# Nanobody substitutions at the surface of a bacterial ASCH domain

The target is a bacterial ASCH domain-containing protein, and the sequence shown may be only one of its domains.

Target sequence: MVAYNFKKQFVPLIEAGLKRQTIRAPRKRHTKPGEAIQLYTGMRTRACRKLVNPDPICISVEPLLMNDELGIKLDDRWLSQNALETLAVADGFSDWESCSRFFETVHGLPFQGVLIKWEPQEDNQ

Starting nanobody: QVQLVESGGGLVQAGGSLRLSCAASGRNLSNYAMGWFRQAPGKERESVAAINWRVDITHYADSVKGRFTISRDNSKNTVYLQMNSLKPEDTAVYYCAALRFVSSPTDPGESYWGQGTQVTVSS

Folding the sequences together gives this model.
């Protein structure tokens, strides 16, 4: 089971169910479709807490390339302008420009990674 | 300073309806997402419904889907929760929240919370 940590500014959006995806840099092991994932804030601190209970299920992991001039490529396709704005909002940003500036500042562009999406589980009755 | 004030709570029989309102003051929140949360005694606060500034993007908890409807009126700086077919397990304090989407790398991600309004559903 894979865990992901979130910065404070995204926490209310995740708890509200408005952010159900994350863009991550490559690492040794990411989640995969069908696997439960753990969503935390404050990992490795005394403020550590889980954001979604029960653990949500990963529904997709797609290779992602982000470029400030060309936008986002998912798998083998570049997104239209409308799809870029929709993805940025789904990721917790006001618009694509805000999203690209965030990634440029925090990670640098071009950025290569994965887009991970999840859905909540509701069988906890 | 932003203030959110919930109203419309009360006592209602199972199967009944209530409409909650959340009036915002201090600034225009048309570019915020709005959410309703609830907390029953001895339980953790849970998300109920949320709507973003585009109005066509909404979220509902599975436990309320088909019974509750979130809406907003930006001209009145107000968000609503229409609650139909109420059940005793809907009994809780309901909170309105304004949820900021990230607009810059240094955005603190502020959120604003109301004081809550009690909803009690008797069997």
């Amino acid at each position: 089971m894979v865990a992901y940590n979130f910065k404070k500014q995204f926490v209310p959006l995740i708890e509200a169910g408005l952010k159900r995806q994350t863009i991550r840099a490559p690492r040794k092991r990411h989640t995969k479709p069908g696997e439960a994932i753990q969503l935390y804030t404050g990992m490795r601190t005394r403020a550590c807490r889980k954001l979604v209970n029960p653990d949500p299920i990963c529904i997709s992991v797609e290779p992602l390339l982000m470029n400030d001039e060309l936008g986002i490529k998912l798998d083998d396709r570049w997104l239209s302008q409308n799809a870029l704005e929709t993805l940025a909002v789904a990721d917790g940003f006001s618009d694509w420009e805000s999203c690209s500036r965030f990634f440029e500042t925090v990670h640098g562009l071009p950025f290569q990674g994965v887009l991970i999406k999840w859905e909540p589980q509701e069988d906890n009755q | 300073q932003v203030q959110l004030v919930e109203s419309g709570g009360g006592l209602v029989q199972a199967g009944g309806s209530l409409r909650l309102s959340c009036a915002a003051s201090g600034r225009n929140l048309s570019n915020y997402a709005m959410g309703w949360f609830r907390q029953a005694p001895g339980k953790e606060r849970e998300s109920v419904a949320a709507i973003n500034w585009r109005v066509d993007i909404t979220h509902y908890a599975d436990s309320v889907k088909g019974r509750f409807t979130i809406s907003r009126d930006n001209s009145k700086n107000t968000v609503y929760l229409q609650m139909n077919s109420l059940k005793p397990e809907d009994t809780a304090v309901y909170y309105c929240a304004a949820l900021r989407f990230v607009s810059s790398p240094t955005d603190p991600g502020e959120s604003y919370w109301g004081q809550g309004t009690q909803v009690t559903v008797s069997s």

The site combines helical residues of the target, including Phe10, Leu13, Val89 and Phe102, with loop residues such as Leu18 and Gly92 to Ser94. The nanobody meets it mainly through CDR2 and CDR3. Numbering is sequential along each chain and follows no antibody scheme. All structures and binding outcomes here are computed, and none is measured.

## 1. F101L

The predicted interface after F101L is more stable. In CDR3, Phe101 lies against the target's Leu13, Leu18, Val89, Gly92 and Phe93, whereas leucine keeps only Leu13 and adds Ser94. Elsewhere, the binder's Ala50 reaches target Ala16, and its Asp62 hydrogen-bonds to the backbone of target Asp123. The reduced packing at 101 does not explain the gain, though a smaller hydrophobic side chain may seat more easily. This variant becomes the best design so far.

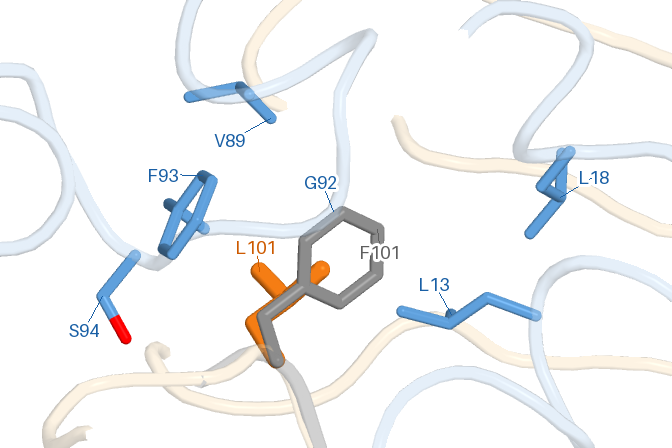
F101L, with the old side chain in gray, the new one in orange, and target residues including Leu13, Phe93 and Ser94 in blue. Here and below, any dashes link polar atoms that lie close in one sampled model; the text counts only contacts that most of the models share.

## 2. V102H

Under the V102H variant, interaction with the target is predicted to be strongly disfavoured. The binder's Val102 rests on the target's Gln9, Phe10 and Phe93 and pairs its backbone with Gly92 and Ser94. Histidine keeps that pairing and reaches target Phe102, but loses Gln9 and an additional hydrogen bond to Ser94. Its larger, polar ring probably fits poorly among the phenylalanines, and valine stays.

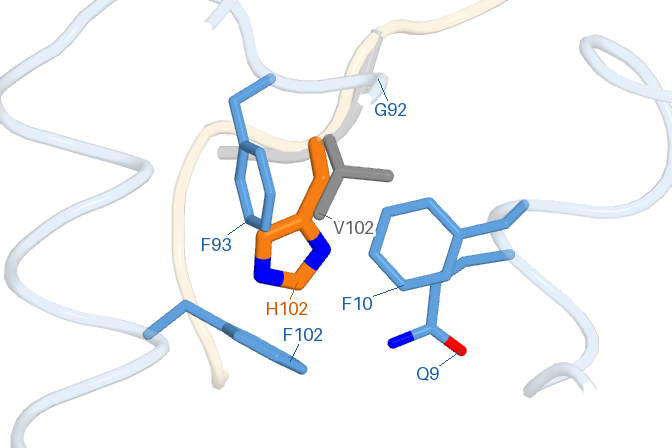
V102H beside the target's Gln9, Phe10, Phe93 and Phe102.

## 3. N28T, M34L and I57L

When N28T, M34L and I57L are applied, modelled contact with the target should remain about as strong. Neither CDR1 position engages the target steadily, before or after. In CDR2, Leu57 keeps isoleucine's contacts with target Leu18 and Ala90 and adds Val89, consistent with a conservative hydrophobic exchange. None of the three is retained.

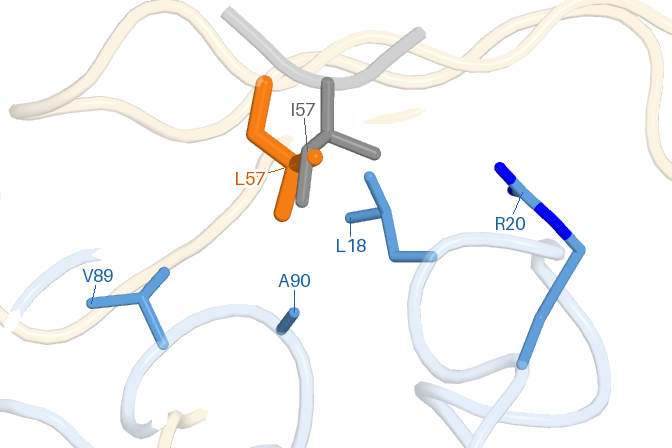
I57L with the target's Leu18, Val89 and Ala90.

## 4. N52V, R100S and S104A

The computed interface after N52V, R100S and S104A is less stable. Binder position 52 shifts from target Leu18 to Val89, while position 100 is marginal with either side chain. Ala104 lacks the backbone hydrogen bond that serine makes to target Gln9. That loss may matter, but the effects cannot be separated, and the set is dropped.

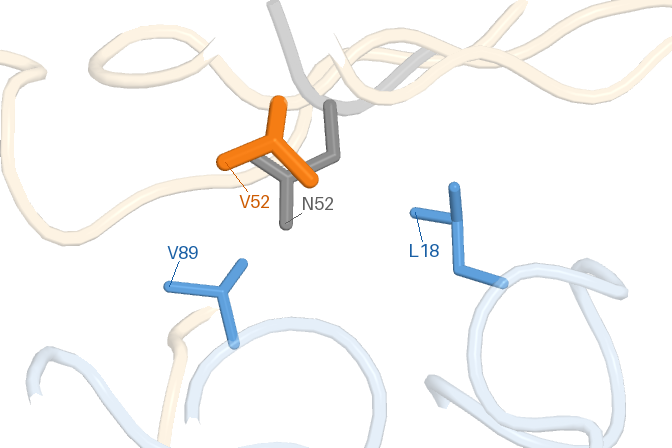
N52V with the target's Leu18 and Val89.

## 5. L101M, V102F and S111L

With L101M, V102F and S111L, interaction is expected to be strongly disfavoured. Met101 adds the target's Val89, Gly92 and Phe93, and Leu111 settles against target Pro12. The new phenylalanine reaches the target's own Phe102 but, like histidine, loses the additional bond to Ser94. Crowding by a ring at binder position 102 is a plausible, unisolated cause. All three are discarded.

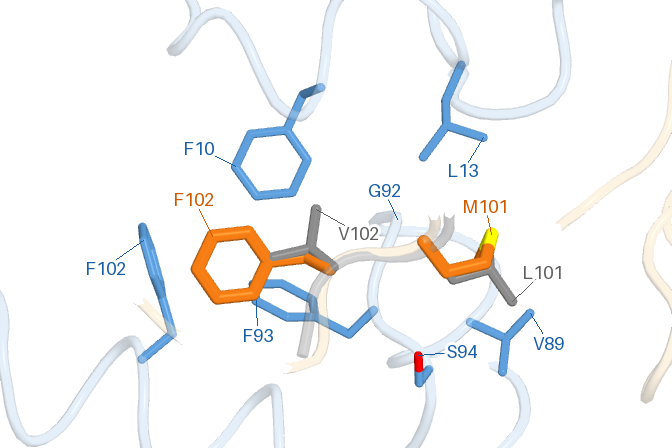
V102F and L101M among the target's Phe10, Leu13, Phe93 and Phe102.

## 6. N52M, V55I and S103R

When N52M, V55I and S103R are applied, predicted contact with the target should strengthen. Met52 spans target Leu18 and Val89, where asparagine reaches only Leu18. Ile55 adds target Ala90 to valine's contacts with Thr86 and Val89. Arg103, like serine, only grazes target Ser94 and Ser98, and the binder's Arg54 gains a salt bridge to target Glu85. Fuller coverage of the hydrophobic patch by CDR2 is a likely explanation. All three substitutions enter the best design so far.

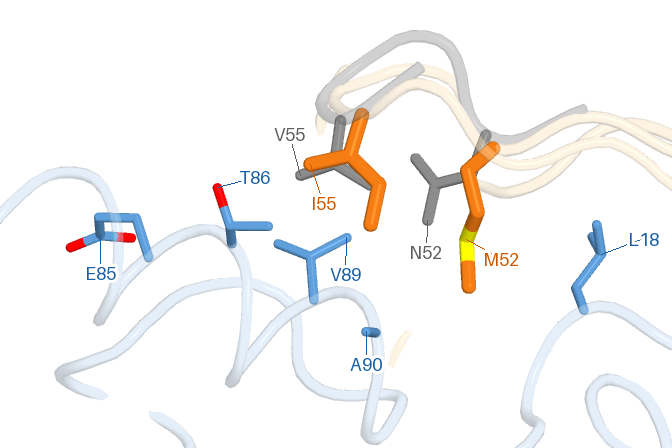
V55I and N52M with the target's Leu18, Thr86, Val89 and Ala90.

## 7. R103S

The modelled interface after R103S is about as stable as before. Both side chains only skim target Ser94 and Ser98. This reversion suggests that the preceding gain comes from N52M, V55I or both. Arg103 stays, since serine offers no advantage.

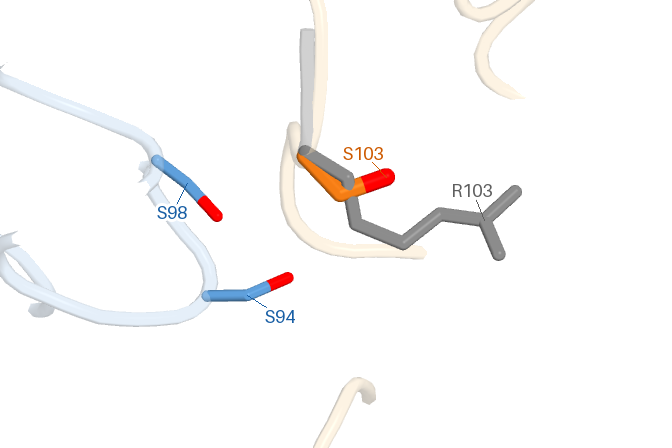
R103S near the target's Ser94 and Ser98.

## 8. R103K

Under the R103K variant, predicted interaction is essentially unaffected. Lysine keeps the positive charge and the same faint contact with target Ser94 and Ser98. This position appears too peripheral to discriminate among the three side chains, and arginine is kept.

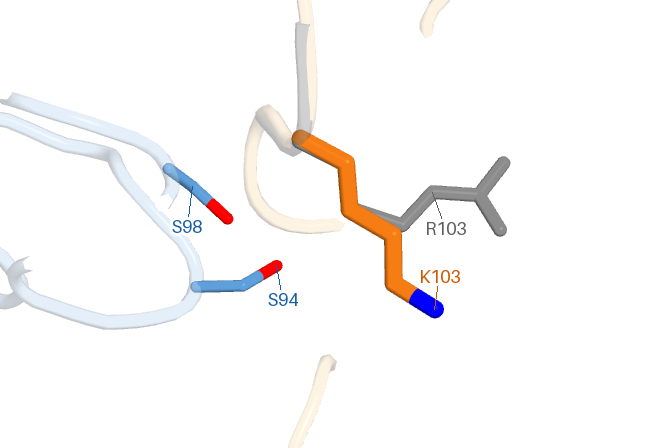
R103K near the target's Ser94 and Ser98.

## 9. I51F, R54H and L99V

When I51F, R54H and L99V are applied, contact is expected to weaken. His54 still touches target Val89 but loses arginine's salt bridge to Glu85 and hydrogen bond to the Ser94 backbone. Position 51 remains marginal, and Val99 adds target Leu13 to Pro12. The shorter, mostly neutral histidine is a likely contributor, though not tested alone. The variant is set aside.

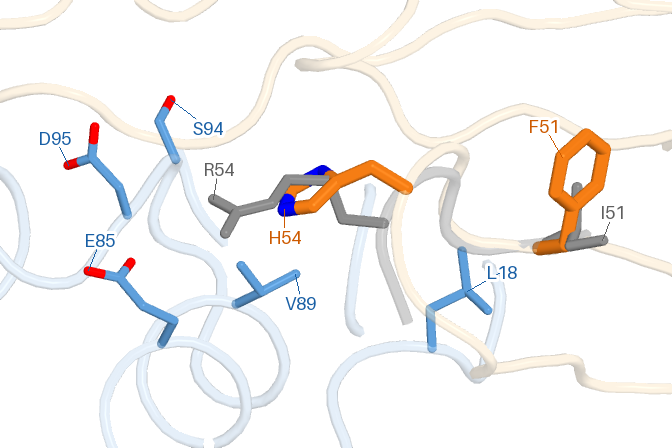
R54H and I51F with the target's Leu18, Glu85, Val89 and Ser94.

## 10. I51V, L101R and R103T

The predicted interface after I51V, L101R and R103T is less stable. In the current design, Leu101 contacts the target's Leu13, Gly92, Phe93 and Ser94. Arginine gives up Leu13, Gly92 and a backbone hydrogen bond to Ser94, while reaching Val89 and bonding to the Phe93 backbone. Val51 stays marginal, and Thr103 gains a backbone bond to target Ser98. Placing a charge in largely nonpolar surroundings may outweigh these additions. Nothing is carried forward.

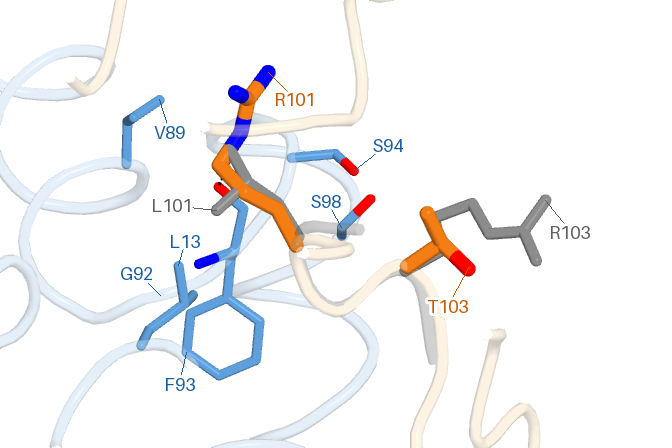
L101R and R103T with the target's Leu13, Val89, Phe93, Ser94 and Ser98.

## 11. H59L, L101T and S111Y

Under H59L, L101T and S111Y, computed interaction is strongly disfavoured. Thr101 contacts only target Ser94, leaving Leu13, Gly92 and Phe93. Position 59 moves from target Ala16 and Gly17 to Leu18, and Tyr111 gains Pro12. The binder's Arg54 also exchanges target Glu85 for Asp95. Threonine may be too small and polar to replace leucine, although the changes are confounded. The set is dropped.

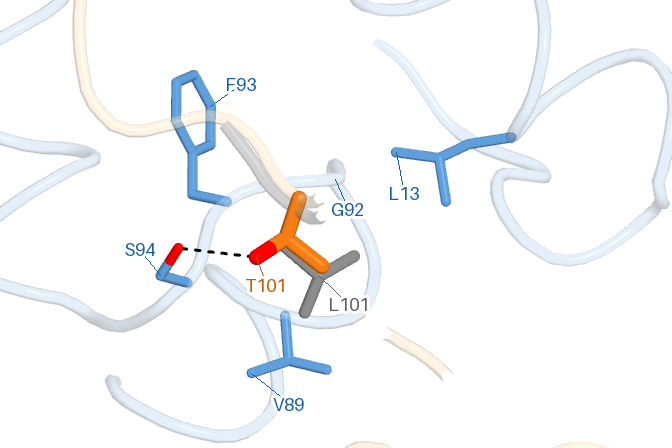
L101T with the target's Leu13, Gly92, Phe93 and Ser94.

## 12. I57F, R103G and D107G

When I57F, R103G and D107G are applied, modelled contact should weaken sharply. Phe57 keeps target Leu18 but trades Ala90 for Arg20. Gly103 gains a backbone hydrogen bond to target Ser98, while Gly107 loses aspartate's backbone bond to Gln9. The binder's Arg54 loses its salt bridge too. Two glycines may loosen CDR3, and the ring may displace CDR2. None is retained.

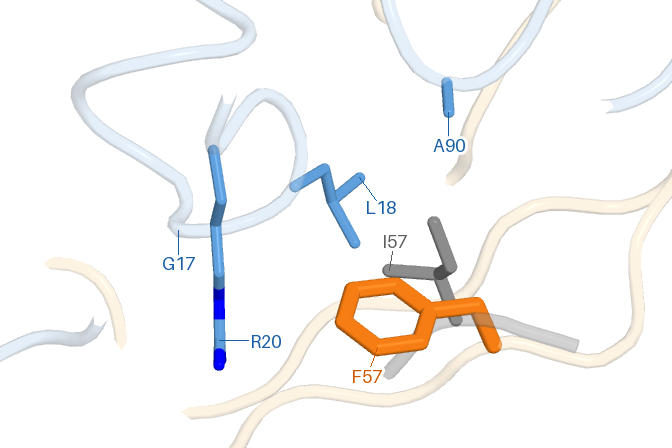
I57F with the target's Leu18, Arg20 and Ala90.

## 13. I57L, L101F and E110Y

The interface after I57L, L101F and E110Y is predicted to be less stable. Leu57 loses target Ala90, and position 110 makes no steady contact in either form. Phe101 adds target Val89 but loses the backbone bond to Ser94, and the Arg54 salt bridge disappears from CDR2. The result agrees with the first variant's preference for leucine at 101, and the best design so far stands.

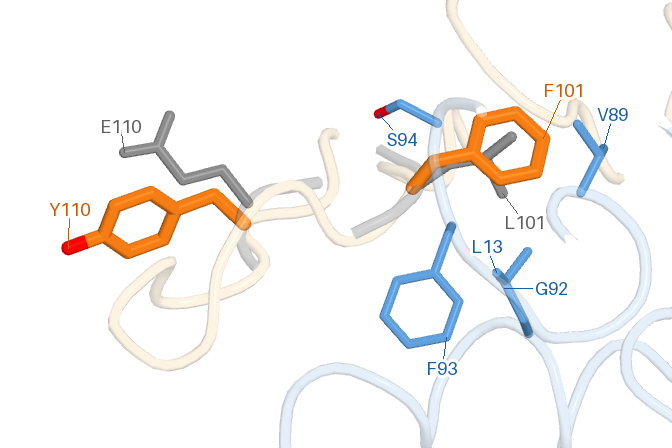
L101F and E110Y, with the target's Leu13, Val89, Phe93 and Ser94.

## 14. H59Y, L99G and D107Y

With H59Y, L99G and D107Y, interaction is expected to be strongly disfavoured. Tyr59 keeps target Gly17 but loses Ala16, Gly99 has no side chain to cover Pro12, and Tyr107 loses the backbone bond to Gln9. The binder's Arg54 also parts from target Glu85 and Val89. Losses across both loops probably add up, and the variant is discarded.

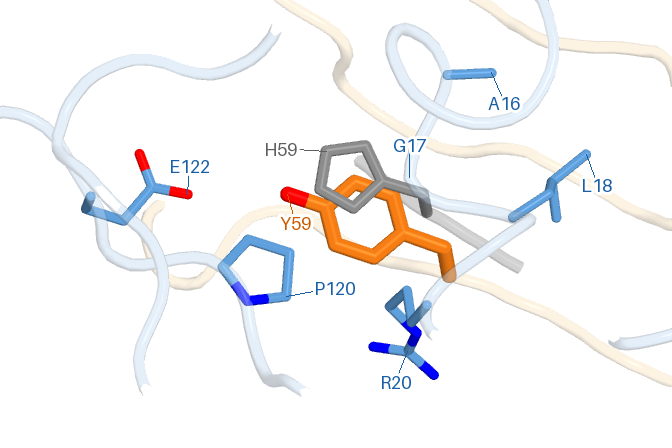
H59Y with the target's Ala16, Gly17 and Leu18.

## 15. P105F

When P105F is applied, predicted contact should persist at about the same strength. Phenylalanine keeps proline's contacts with the target's Phe102, Thr105 and Val106, adds Lys7, and forms a backbone hydrogen bond to Gln9. The binder's Ser104 and Asp107 lose their own bonds to that glutamine, so gains and losses may cancel. Proline stays.

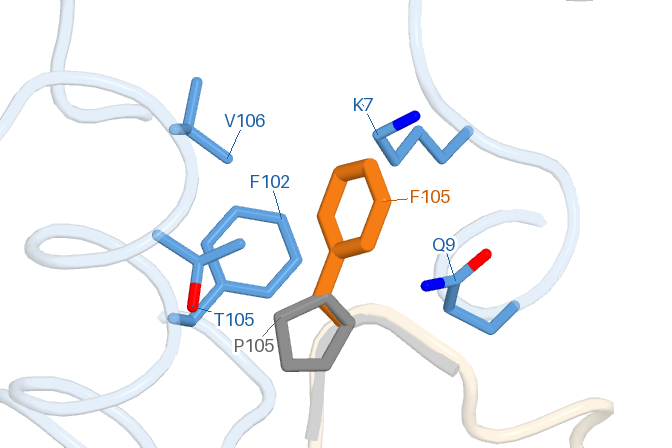
P105F with the target's Lys7, Gln9, Phe102, Thr105 and Val106.

## 16. M52A, V102P and R103T

The computed interface after M52A, V102P and R103T is less stable. Ala52 scarcely reaches target Leu18 and Val89, and Thr103 remains peripheral. Pro102 loses the target's Phe93 and Phe102 along with the backbone bond to Gly92, as expected for a residue without an amide hydrogen. Either lost packing or broken pairing could account for the decline. The set is not kept.

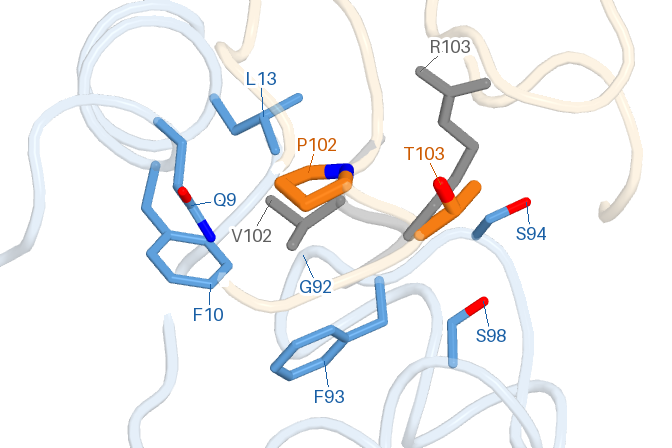
V102P and R103T with the target's Phe10, Gly92, Phe93, Ser94 and Ser98.

## 17. I55L, V102G and R103T

Under I55L, V102G and R103T, predicted interaction is strongly disfavoured. Leu55 keeps target Val89 but loses Thr86 and Ala90, while Thr103 stays at the edge. Gly102 preserves backbone pairing with target Gly92 and Ser94 but loses all of valine's packing. Pairing alone thus seems insufficient, although the CDR2 losses may contribute. These substitutions are dropped.

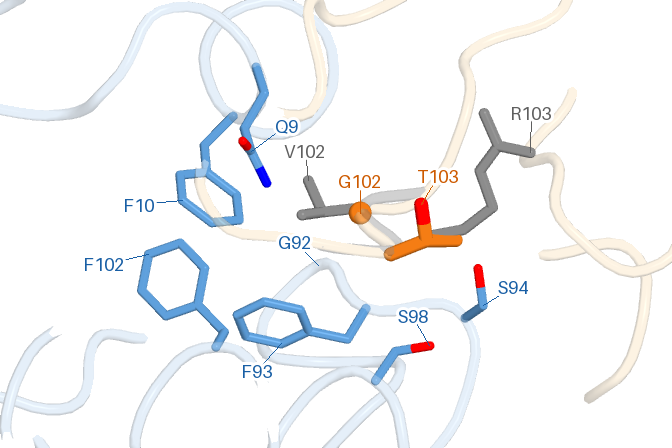
V102G and R103T with the target's Gln9, Phe10, Phe93, Ser94 and Phe102.

## Final design and what the target wants

The best design overall is variant 6, carrying N52M, V55I, F101L and S103R. Its predicted binding is far better than that of the starting nanobody, and its interface is modelled with confidence.

Final sequence: QVQLVESGGGLVQAGGSLRLSCAASGRNLSNYAMGWFRQAPGKERESVAAIMWRIDITHYADSVKGRFTISRDNSKNTVYLQMNSLKPEDTAVYYCAALRLVRSPTDPGESYWGQGTQVTVSS

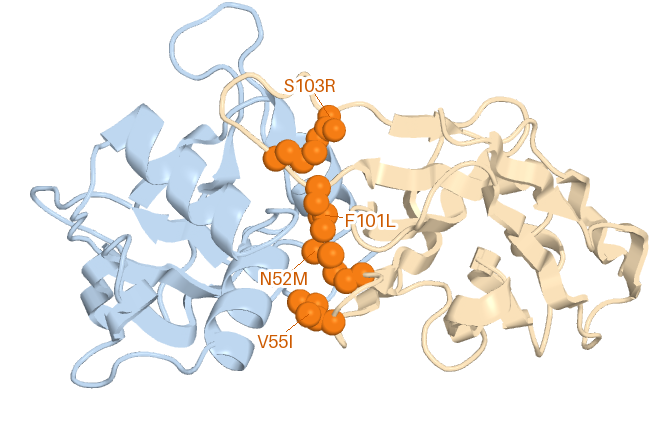
The final complex, with the target in pale blue, the binder in pale orange and side chains that differ from the start as orange spheres.

In CDR3, the predictions favour leucine at 101 against target Leu13 and Phe93. They favour valine at 102, which packs among the target's phenylalanines while its backbone pairs with Gly92 and Ser94. Binder position 103 accepts serine, lysine or arginine, and 105 accepts proline or phenylalanine.

In CDR2, they favour aliphatic side chains (Met52, Ile55 and Ile57) over the target's Leu18, Val89 and Ala90, with Arg54 reaching target Glu85. This evidence comes from combined substitutions, as does the case for keeping the binder's His59, Leu99, Ser104 and Asp107.

The clearest choices to avoid are histidine at binder position 102 and phenylalanine at 101. Combined variants also argue against phenylalanine, proline or glycine at 102, and against charged or small polar residues at 101. At these two positions, predicted binding appears to depend more on a well-fitting, moderately sized hydrophobic side chain than on touching more of the target.